# Designing a minibinder for bacterial cobalamin adenosyltransferase

Target sequence: MSAPTFAPPTVSAALARTLLDTAVAASEVHGQASAIAVVDNSGVLKGFVRMDGAALLTVQIAQDKAYTAASFGLATHEWHDFIKDDAPLADGIVHTSRLVVFGGGYPIRVGGAVVGGIGVSGGHYSDDMKIATAALADAGYPA

Starting binder: SQNEEDARVASELYERAELMLEELEHEPTWKVKAAAENLFGFAGKHMDAIRNSGDPRIAEVRRELEELFAEFVAAVEEDRREAAAQ

Computed backbone of the complex, before any changes:
């Protein structure tokens, strides 16, 4: 008989704060003003920072990247590669609320479990990806 | 000077893009988000050149920003057409 409840792990506030700090540091190395979001395993915002100079829209994009990555357990760029050669899918998915299918969002994994998501927005998505992966690696949880 | 003109145009394109985003009355599609991130990320990375008209890179920055702005406008226009069709 399966149990009526379970307690999946979720990112702690301490790790969320660390990830915000490592992402800010990586953004500074890249010369980029970023918005950085961390969400828990339910996609609920756990931590957020907007670096001075980060454009207004990056606030929403960073959160959407974190949410998408946590929800699917996949980096957001994995969607982009998947849909780029499938026009019906690309056309349909473009209208999905909060879904971001370009790089800069990653699931946070601890012990094989997806415990949340991190999103970085502030530049071209390839630079956002470099910053996010550096932040995860520097926090001890490489993507 | 030409550098001053290039910086002025680049600054105007940046300001126009901000206004277009502020005027959206609904959540942008991911295509608008991707185009905006590309444009604002590029502009932010080169903001020193845009604000410093003596920077020798400003002509190239302006040309790239014009291309990114055109892509952004196309994405916003598509978003508006889709919203109006609902």
């Amino acid at each position: 008989m399966s149990a009526p409840t379970f307690a999946p792990p979720t990112v702690s506030a301490a790790l969320a704060r660390t990830l915000l700090d490592t992402a800010v540091a990586a953004s500074e190395v890249h010369g980029q003003a970023s918005a950085i979001a961390v969400v828990d395993n339910s996609g609920v915002l756990k931590g957020f920072v907007r670096m001075d100079g980060a454009a207004l829209l990056t606030v929403q994009i960073a959160q959407d990247k974190a949410y998408t990555a946590a929800s699917f357990g996949l980096a957001t760029h994995e969607w982009h590669d998947f849909i780029k050669d499938d026009a019906p899918l690309a056309d349909g998915i473009v209208h999905t609320s909060r879904l971001v299918v370009f790089g800069g969002g990653y699931p946070i994994r601890v012990g094989g479990a997806v415990v949340g998501g991190i999103g970085v927005s502030g530049g071209h998505y390839s630079d956002d990806m470099k910053i996010a992966t550096a932040a995860l690696a520097d926090a001890g949880y490489p993507a | 000077s030409q550098n001053e003109e290039d910086a002025r145009v680049a600054s105007e394109l940046y300001e126009r893009a901000e206004l277009m985003l502020e005027e959206l009355e609904h959540e942008p599609t991911w295509k608008v988000k991707a185009a905006a991130e590309n444009l604002f990320g590029f502009a932010g990375k080169h903001m020193d050149a845009i604000r410093n008209s003596g920077d020798p890179r400003i002509a190239e920055v302006r040309r790239e920003l014009e291309e990114l702005f055109a892509e952004f406008v196309a994405a916003v226009e598509e978003d508006r057409r889709e919203a109006a069709a609902q």

All structures and binding outcomes here are computed predictions, not assay measurements.

## Helix 2 and the loop before it

Design 1. Is the binder with E27->D + A36->L + K45->Y predicted to bind better than the starting sequence?

Result: No, it is predicted to be far worse, with no reliable pose. Binder E27 originally hydrogen-bonds to target S97 and the R98 backbone, A36 rests against target L57, and K45 has no steady partner. Aspartate may fall short, or leucine may crowd L57.

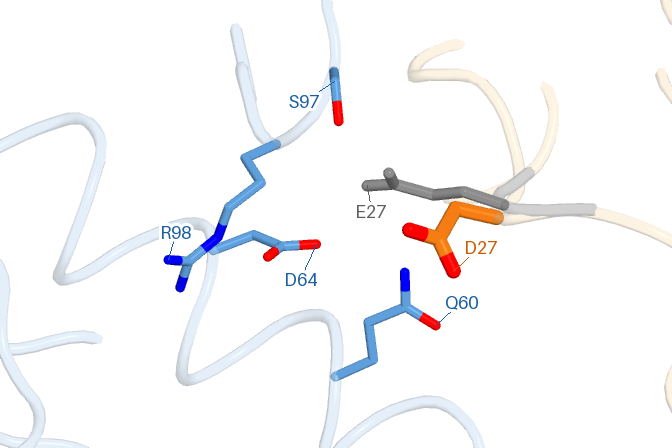
E27->D overlaid on the parent pose near target Q60, D64, S97 and R98, with the old side chain gray, the new one orange and target residues blue. Dashes in these pictures mark polar contacts in a single prediction; some don't hold up in repeat predictions, and the text doesn't count them.

Design 2. Would E27->M + K33->H + A34->G bind better or worse than the parent sequence, the best so far?

Result: Much worse, by prediction, and its placement is uncertain. In the parent, binder K33 forms a salt bridge with target D64 and lies against I61 and F102, while binder A34 also touches F102. Methionine lacks E27's hydrogen-bonding carboxylate, histidine is mostly uncharged, and glycine can loosen a helix. Any could contribute.

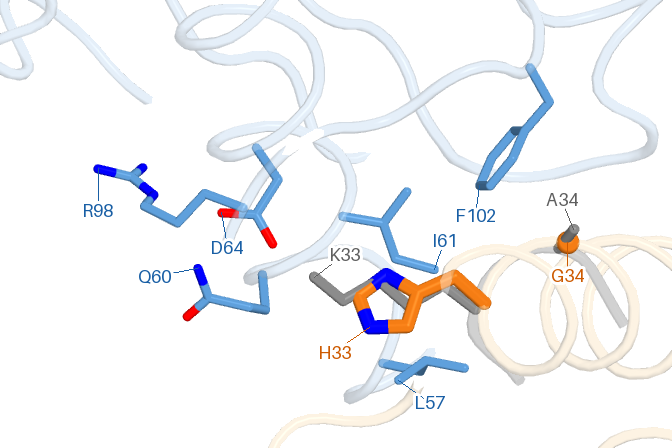
K33->H and A34->G near target I61, D64 and F102.

Design 3. Is E37->D expected to enhance or reduce affinity?

Result: It is expected to reduce it sharply, leaving no dependable pose. Binder E37, in helix 2, forms a salt bridge with target K65, hydrogen-bonds to S121, and touches I61 and G123. Aspartate keeps the charge but is one carbon shorter, so reach probably matters.

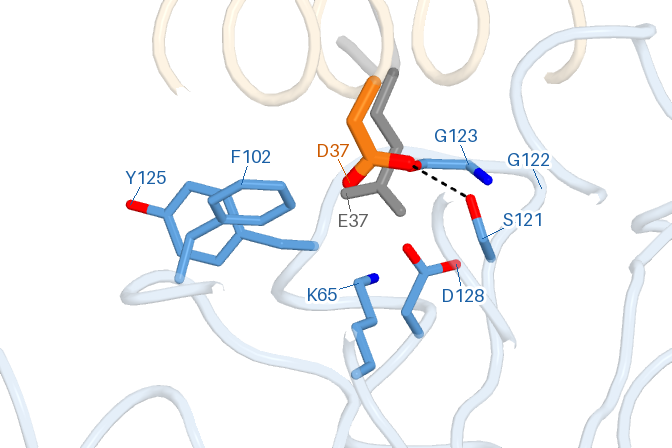
E37->D near target K65, S121 and D128.

## Helix 3 and the binding face of helix 2

Design 4. Is E78->R predicted to give a better binder?

Result: No, predicted binding is comparable, and the parent stays. Neither side chain makes steady target contact from helix 3, which may explain why reversing the charge matters little.

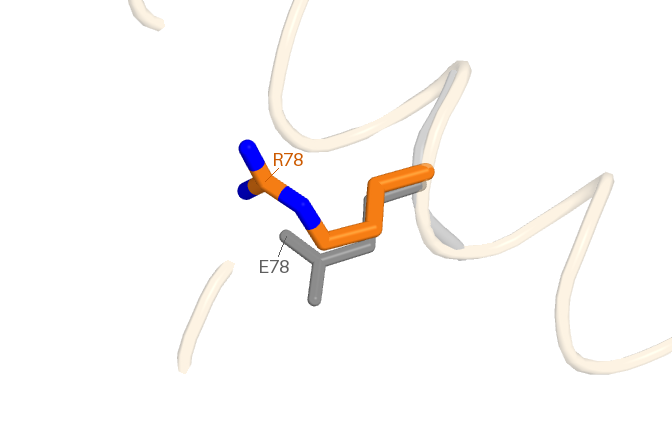
E78->R, with the old binder overlaid on the new pose and no target residue close enough to draw.

Design 5. Would W30->M + E78->R bind better or worse than the parent sequence?

Result: Worse, as modelled, with an uncertain pose. Binder W30 sits against a hydrophobic patch of target V94, V101 and F102. Since E78->R alone is neutral, losing the broad ring is the likelier cause in this sequence.

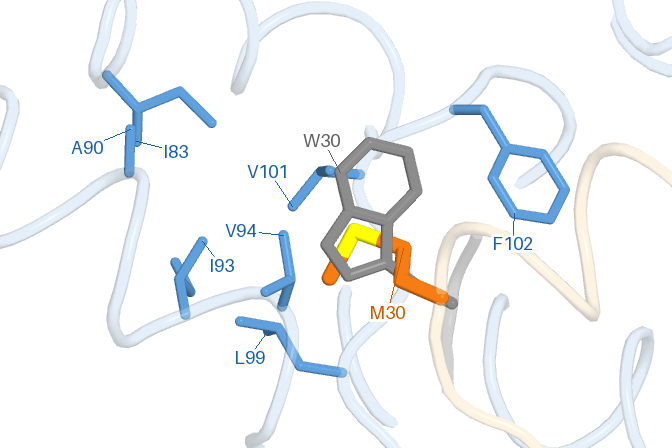
W30->M near target V94, V101 and F102.

Design 6. Is K33->Q + E37->K expected to enhance or reduce affinity?

Result: A large reduction is expected, and no pose is convincing. The replacements remove the charge pairings with target D64 and K65, and lysine at binder position 37 could repel K65.

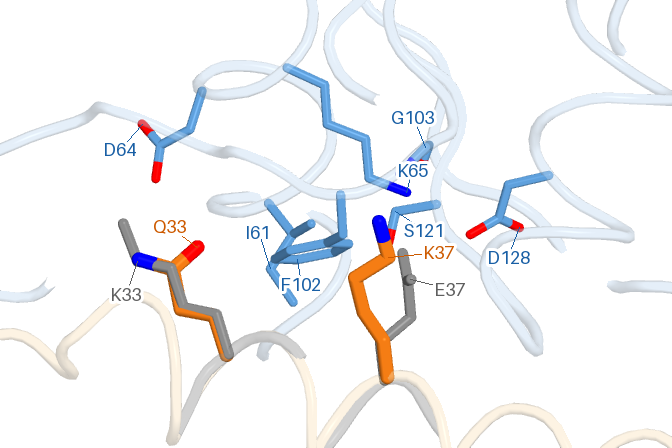
E37->K and K33->Q overlaid on the parent pose near target D64, K65 and S121.

Design 7. Is T29->I + A34->W predicted to bind better?

Result: No, it is predicted to be much worse and cannot be placed reliably. Binder T29, in the loop, originally touches target V94. Tryptophan may be too large where binder A34 meets target F102, though neither replacement is tested alone.

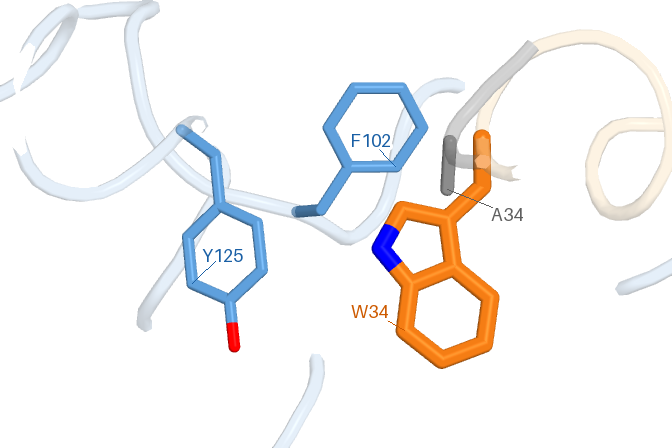
A34->W near target F102 and Y125.

Design 8. Would W30->F + K45->L bind better or worse than the parent sequence?

Result: Far worse in the prediction, with the pose unresolved. Binder K45 has no steady partner, so suspicion falls on position 30, where phenylalanine may fit target V94, V101 and F102 less well. An indirect effect of leucine remains possible.

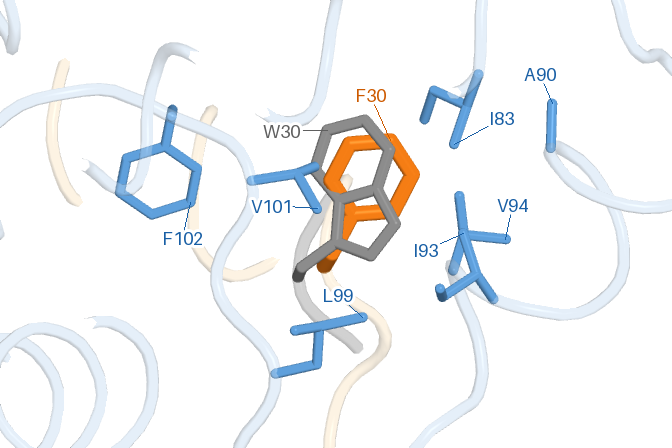
W30->F near target V94, V101 and F102.

Design 9. Is E27->Y + A34->V + E37->A expected to enhance or reduce affinity?

Result: It is expected to reduce it greatly, and no clear pose emerges. The binder gives up the carboxylates that engage target S97, K65 and S121, and puts a branched side chain beside target F102. Their separate costs are unknown.

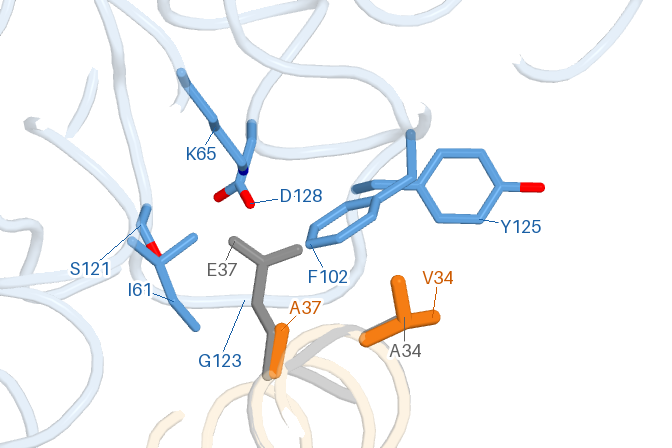
E37->A and A34->V overlaid on the parent pose near target K65, F102 and S121.

Design 10. Is W30->P + E37->V + L39->F predicted to bind better?

Result: No, it is predicted to be worse, without a trustworthy pose. Proline removes the ring lying against target V94, V101 and F102, and valine cannot pair with target K65. Binder L39 has no steady contact to lose.

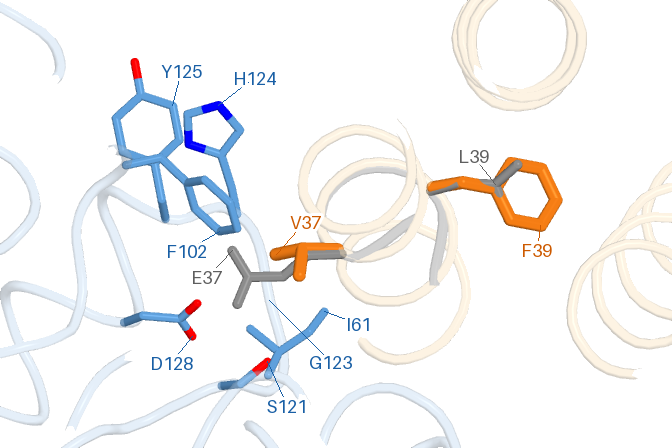
E37->V and L39->F overlaid on the parent pose near target I61, S121 and H124.

## Around target L57 and V94

Design 11. Would L21->A + E78->R bind better or worse than the parent sequence?

Result: Better, by prediction, so both replacements enter the parent sequence. Binder A21, in helix 1, still touches target L57, and binder L24 now joins it. Binder R78 has no steady partner. Because E78->R alone is neutral, the gain probably comes from alanine allowing closer packing around L57.

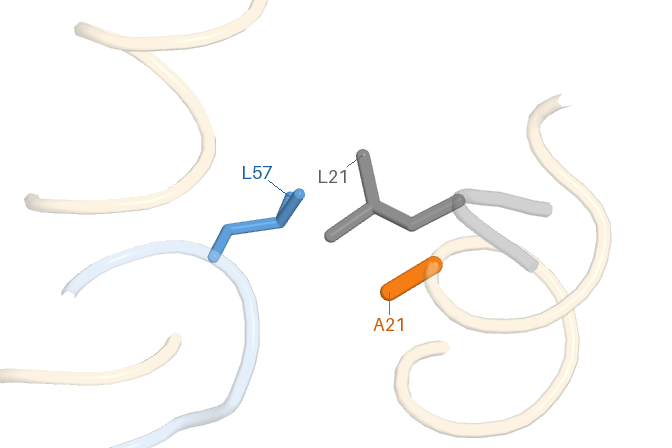
L21->A beside target L57.

Design 12. Is W30->M + K33->E + F40->Y expected to enhance or reduce affinity?

Result: It is expected to enhance it, and all three are carried forward. Binder M30 keeps target V94, V101 and F102, adds I93, L99 and V100, and forms a backbone hydrogen bond with T96. Binder Y40 extends from target A55 to L57 and T58, its hydroxyl allowing a hydrogen bond to the L57 backbone. Binder E18 and A21 gain contacts with target L56.

Binder E33 still touches target I61 and F102, but like charges replace the D64 salt bridge. Binder E27 loses its earlier hydrogen bonds. No replacement can be credited alone, and the contrast with design 5 suggests that methionine's value depends on its surroundings.

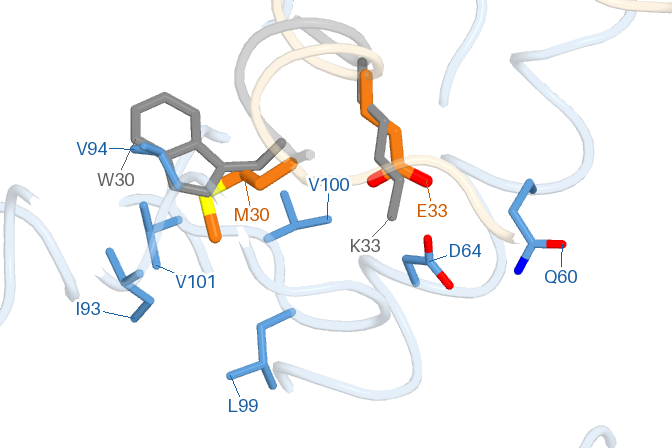
W30->M and K33->E near target D64, I93, V94 and L99.

Design 13. Is A7->S predicted to bind better?

Result: No, it is predicted to be worse. Neither residue contacts the target steadily, yet binder E37 gains target H124 while losing I61 and a hydrogen bond to the Y125 backbone. Serine may weaken helix 1, but the link is unclear.

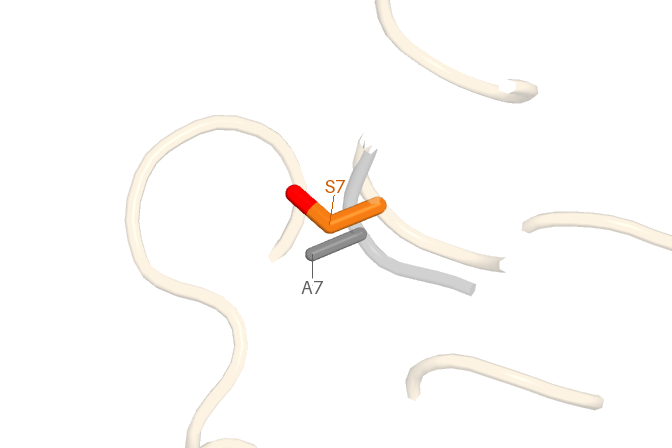
A7->S, with no target residue close enough to draw.

## The polar contacts and their surroundings

Design 14. Would E22->D + E37->N + R78->Y bind better or worse than the parent sequence?

Result: Much worse, as computed, with no reliable placement. In the current parent, binder E22 touches target L56 and binder R78 hydrogen-bonds to target H95. Both contacts are at risk, and the shorter, neutral asparagine cannot reproduce E37's salt bridge with target K65.

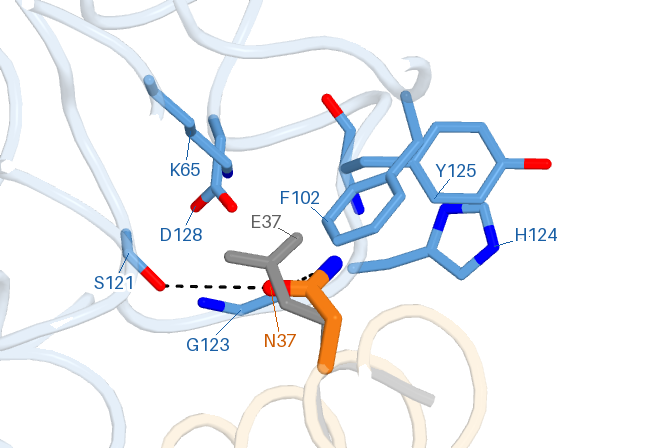
E37->N near target K65, S121 and Y125.

Design 15. Is K31->L + E33->L expected to enhance or reduce affinity?

Result: A steep reduction is expected. Binder L31 touches target V94 but loses K31's backbone hydrogen bond to it. Binder L33 keeps target I61 and F102 while losing D64. The binder's loop also loses its contacts with target H95, T96 and S97. Removing the like-charge pair apparently cannot offset these losses.

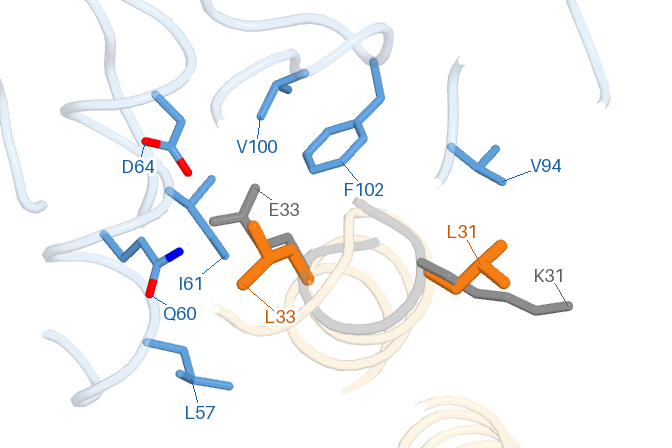
E33->L and K31->L near target I61, D64, V94 and F102.

Design 16. Is F42->S predicted to bind better?

Result: Yes, it is predicted to be better and becomes the parent sequence. Neither side chain in helix 2 touches the target steadily, and binder Y40 loses its hydrogen bond to target L57. The contacts do not explain the gain.

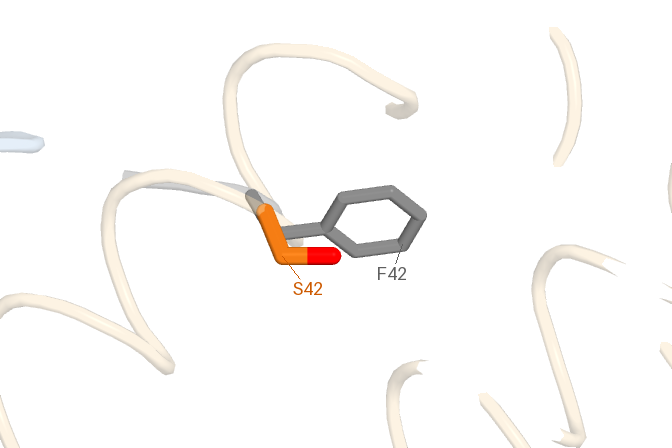
F42->S, with no target residue close enough to draw.

Design 17. Would E33->D + Y40->A + G41->V bind better or worse than the parent sequence?

Result: Far worse in the model, and the pose is uncertain. Aspartate shortens the side chain lying against target I61 and F102, alanine removes the ring covering target A55, L57 and T58, and valine adds bulk where binder G41 grazes target G123 and H124. Each could hurt.

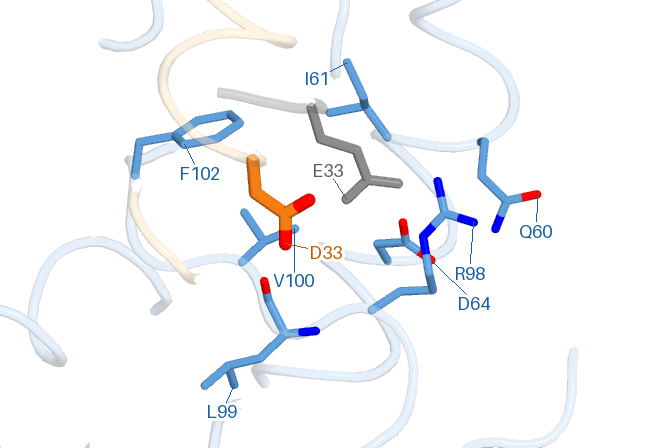
E33->D near target I61, D64 and F102.

Design 18. Is A34->Y + R78->Q expected to enhance or reduce affinity?

Result: It is expected to reduce it heavily, with no credible pose. Tyrosine may crowd target F102, and glutamine may not preserve binder R78's hydrogen bond and packing with target H95.

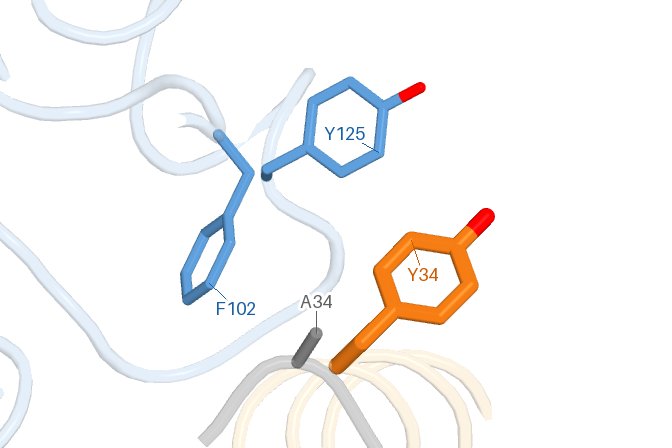
A34->Y near target F102 and Y125.

## The whole interface

The best is design 16, carrying L21->A + W30->M + K33->E + F40->Y + F42->S + E78->R. It is predicted to bind far better than the start, with a confidently modelled interface.

Final sequence: SQNEEDARVASELYERAELMAEELEHEPTMKVEAAAENLYGSAGKHMDAIRNSGDPRIAEVRRELEELFAEFVAAVERDRREAAAQ

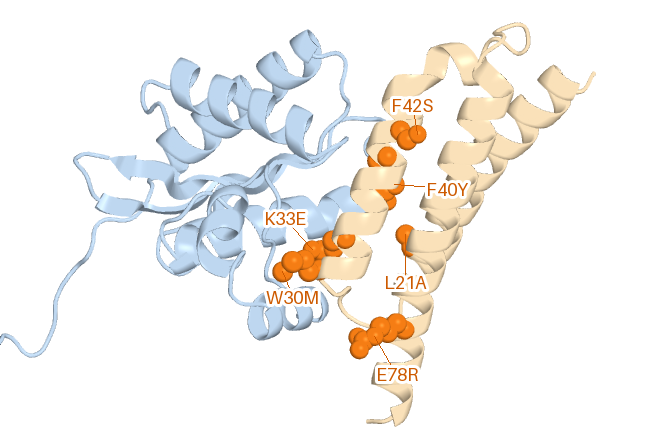
The final complex, with the target pale blue, the binder pale orange and side chains that differ from the start as orange spheres.

The predictions favor a binder anchored by helix 2. Position 37 calls for glutamate, which reaches target K65, S121 and the Y125 backbone. Every alternative tried fares worse, including aspartate alone. Position 30 suits a large hydrophobic side chain against target I93, V94 and L99 to F102, with methionine favored only alongside E33 and Y40.

Position 33 appears to suit a long, charged side chain lying across target I61 and F102, and the D64 salt bridge is dispensable. Around target L57, the predictions favor a small residue at binder position 21 and an aromatic one at 40. Binder R78 adds contact with target H95, and S42 helps for unexplained reasons.

The predictions argue against shortening or neutralizing binder E37 and against disturbing the backbone hydrogen bonds to target V94, T96 and S97. They also discourage replacing binder A34 beside target F102, although that change is only ever tried in combination.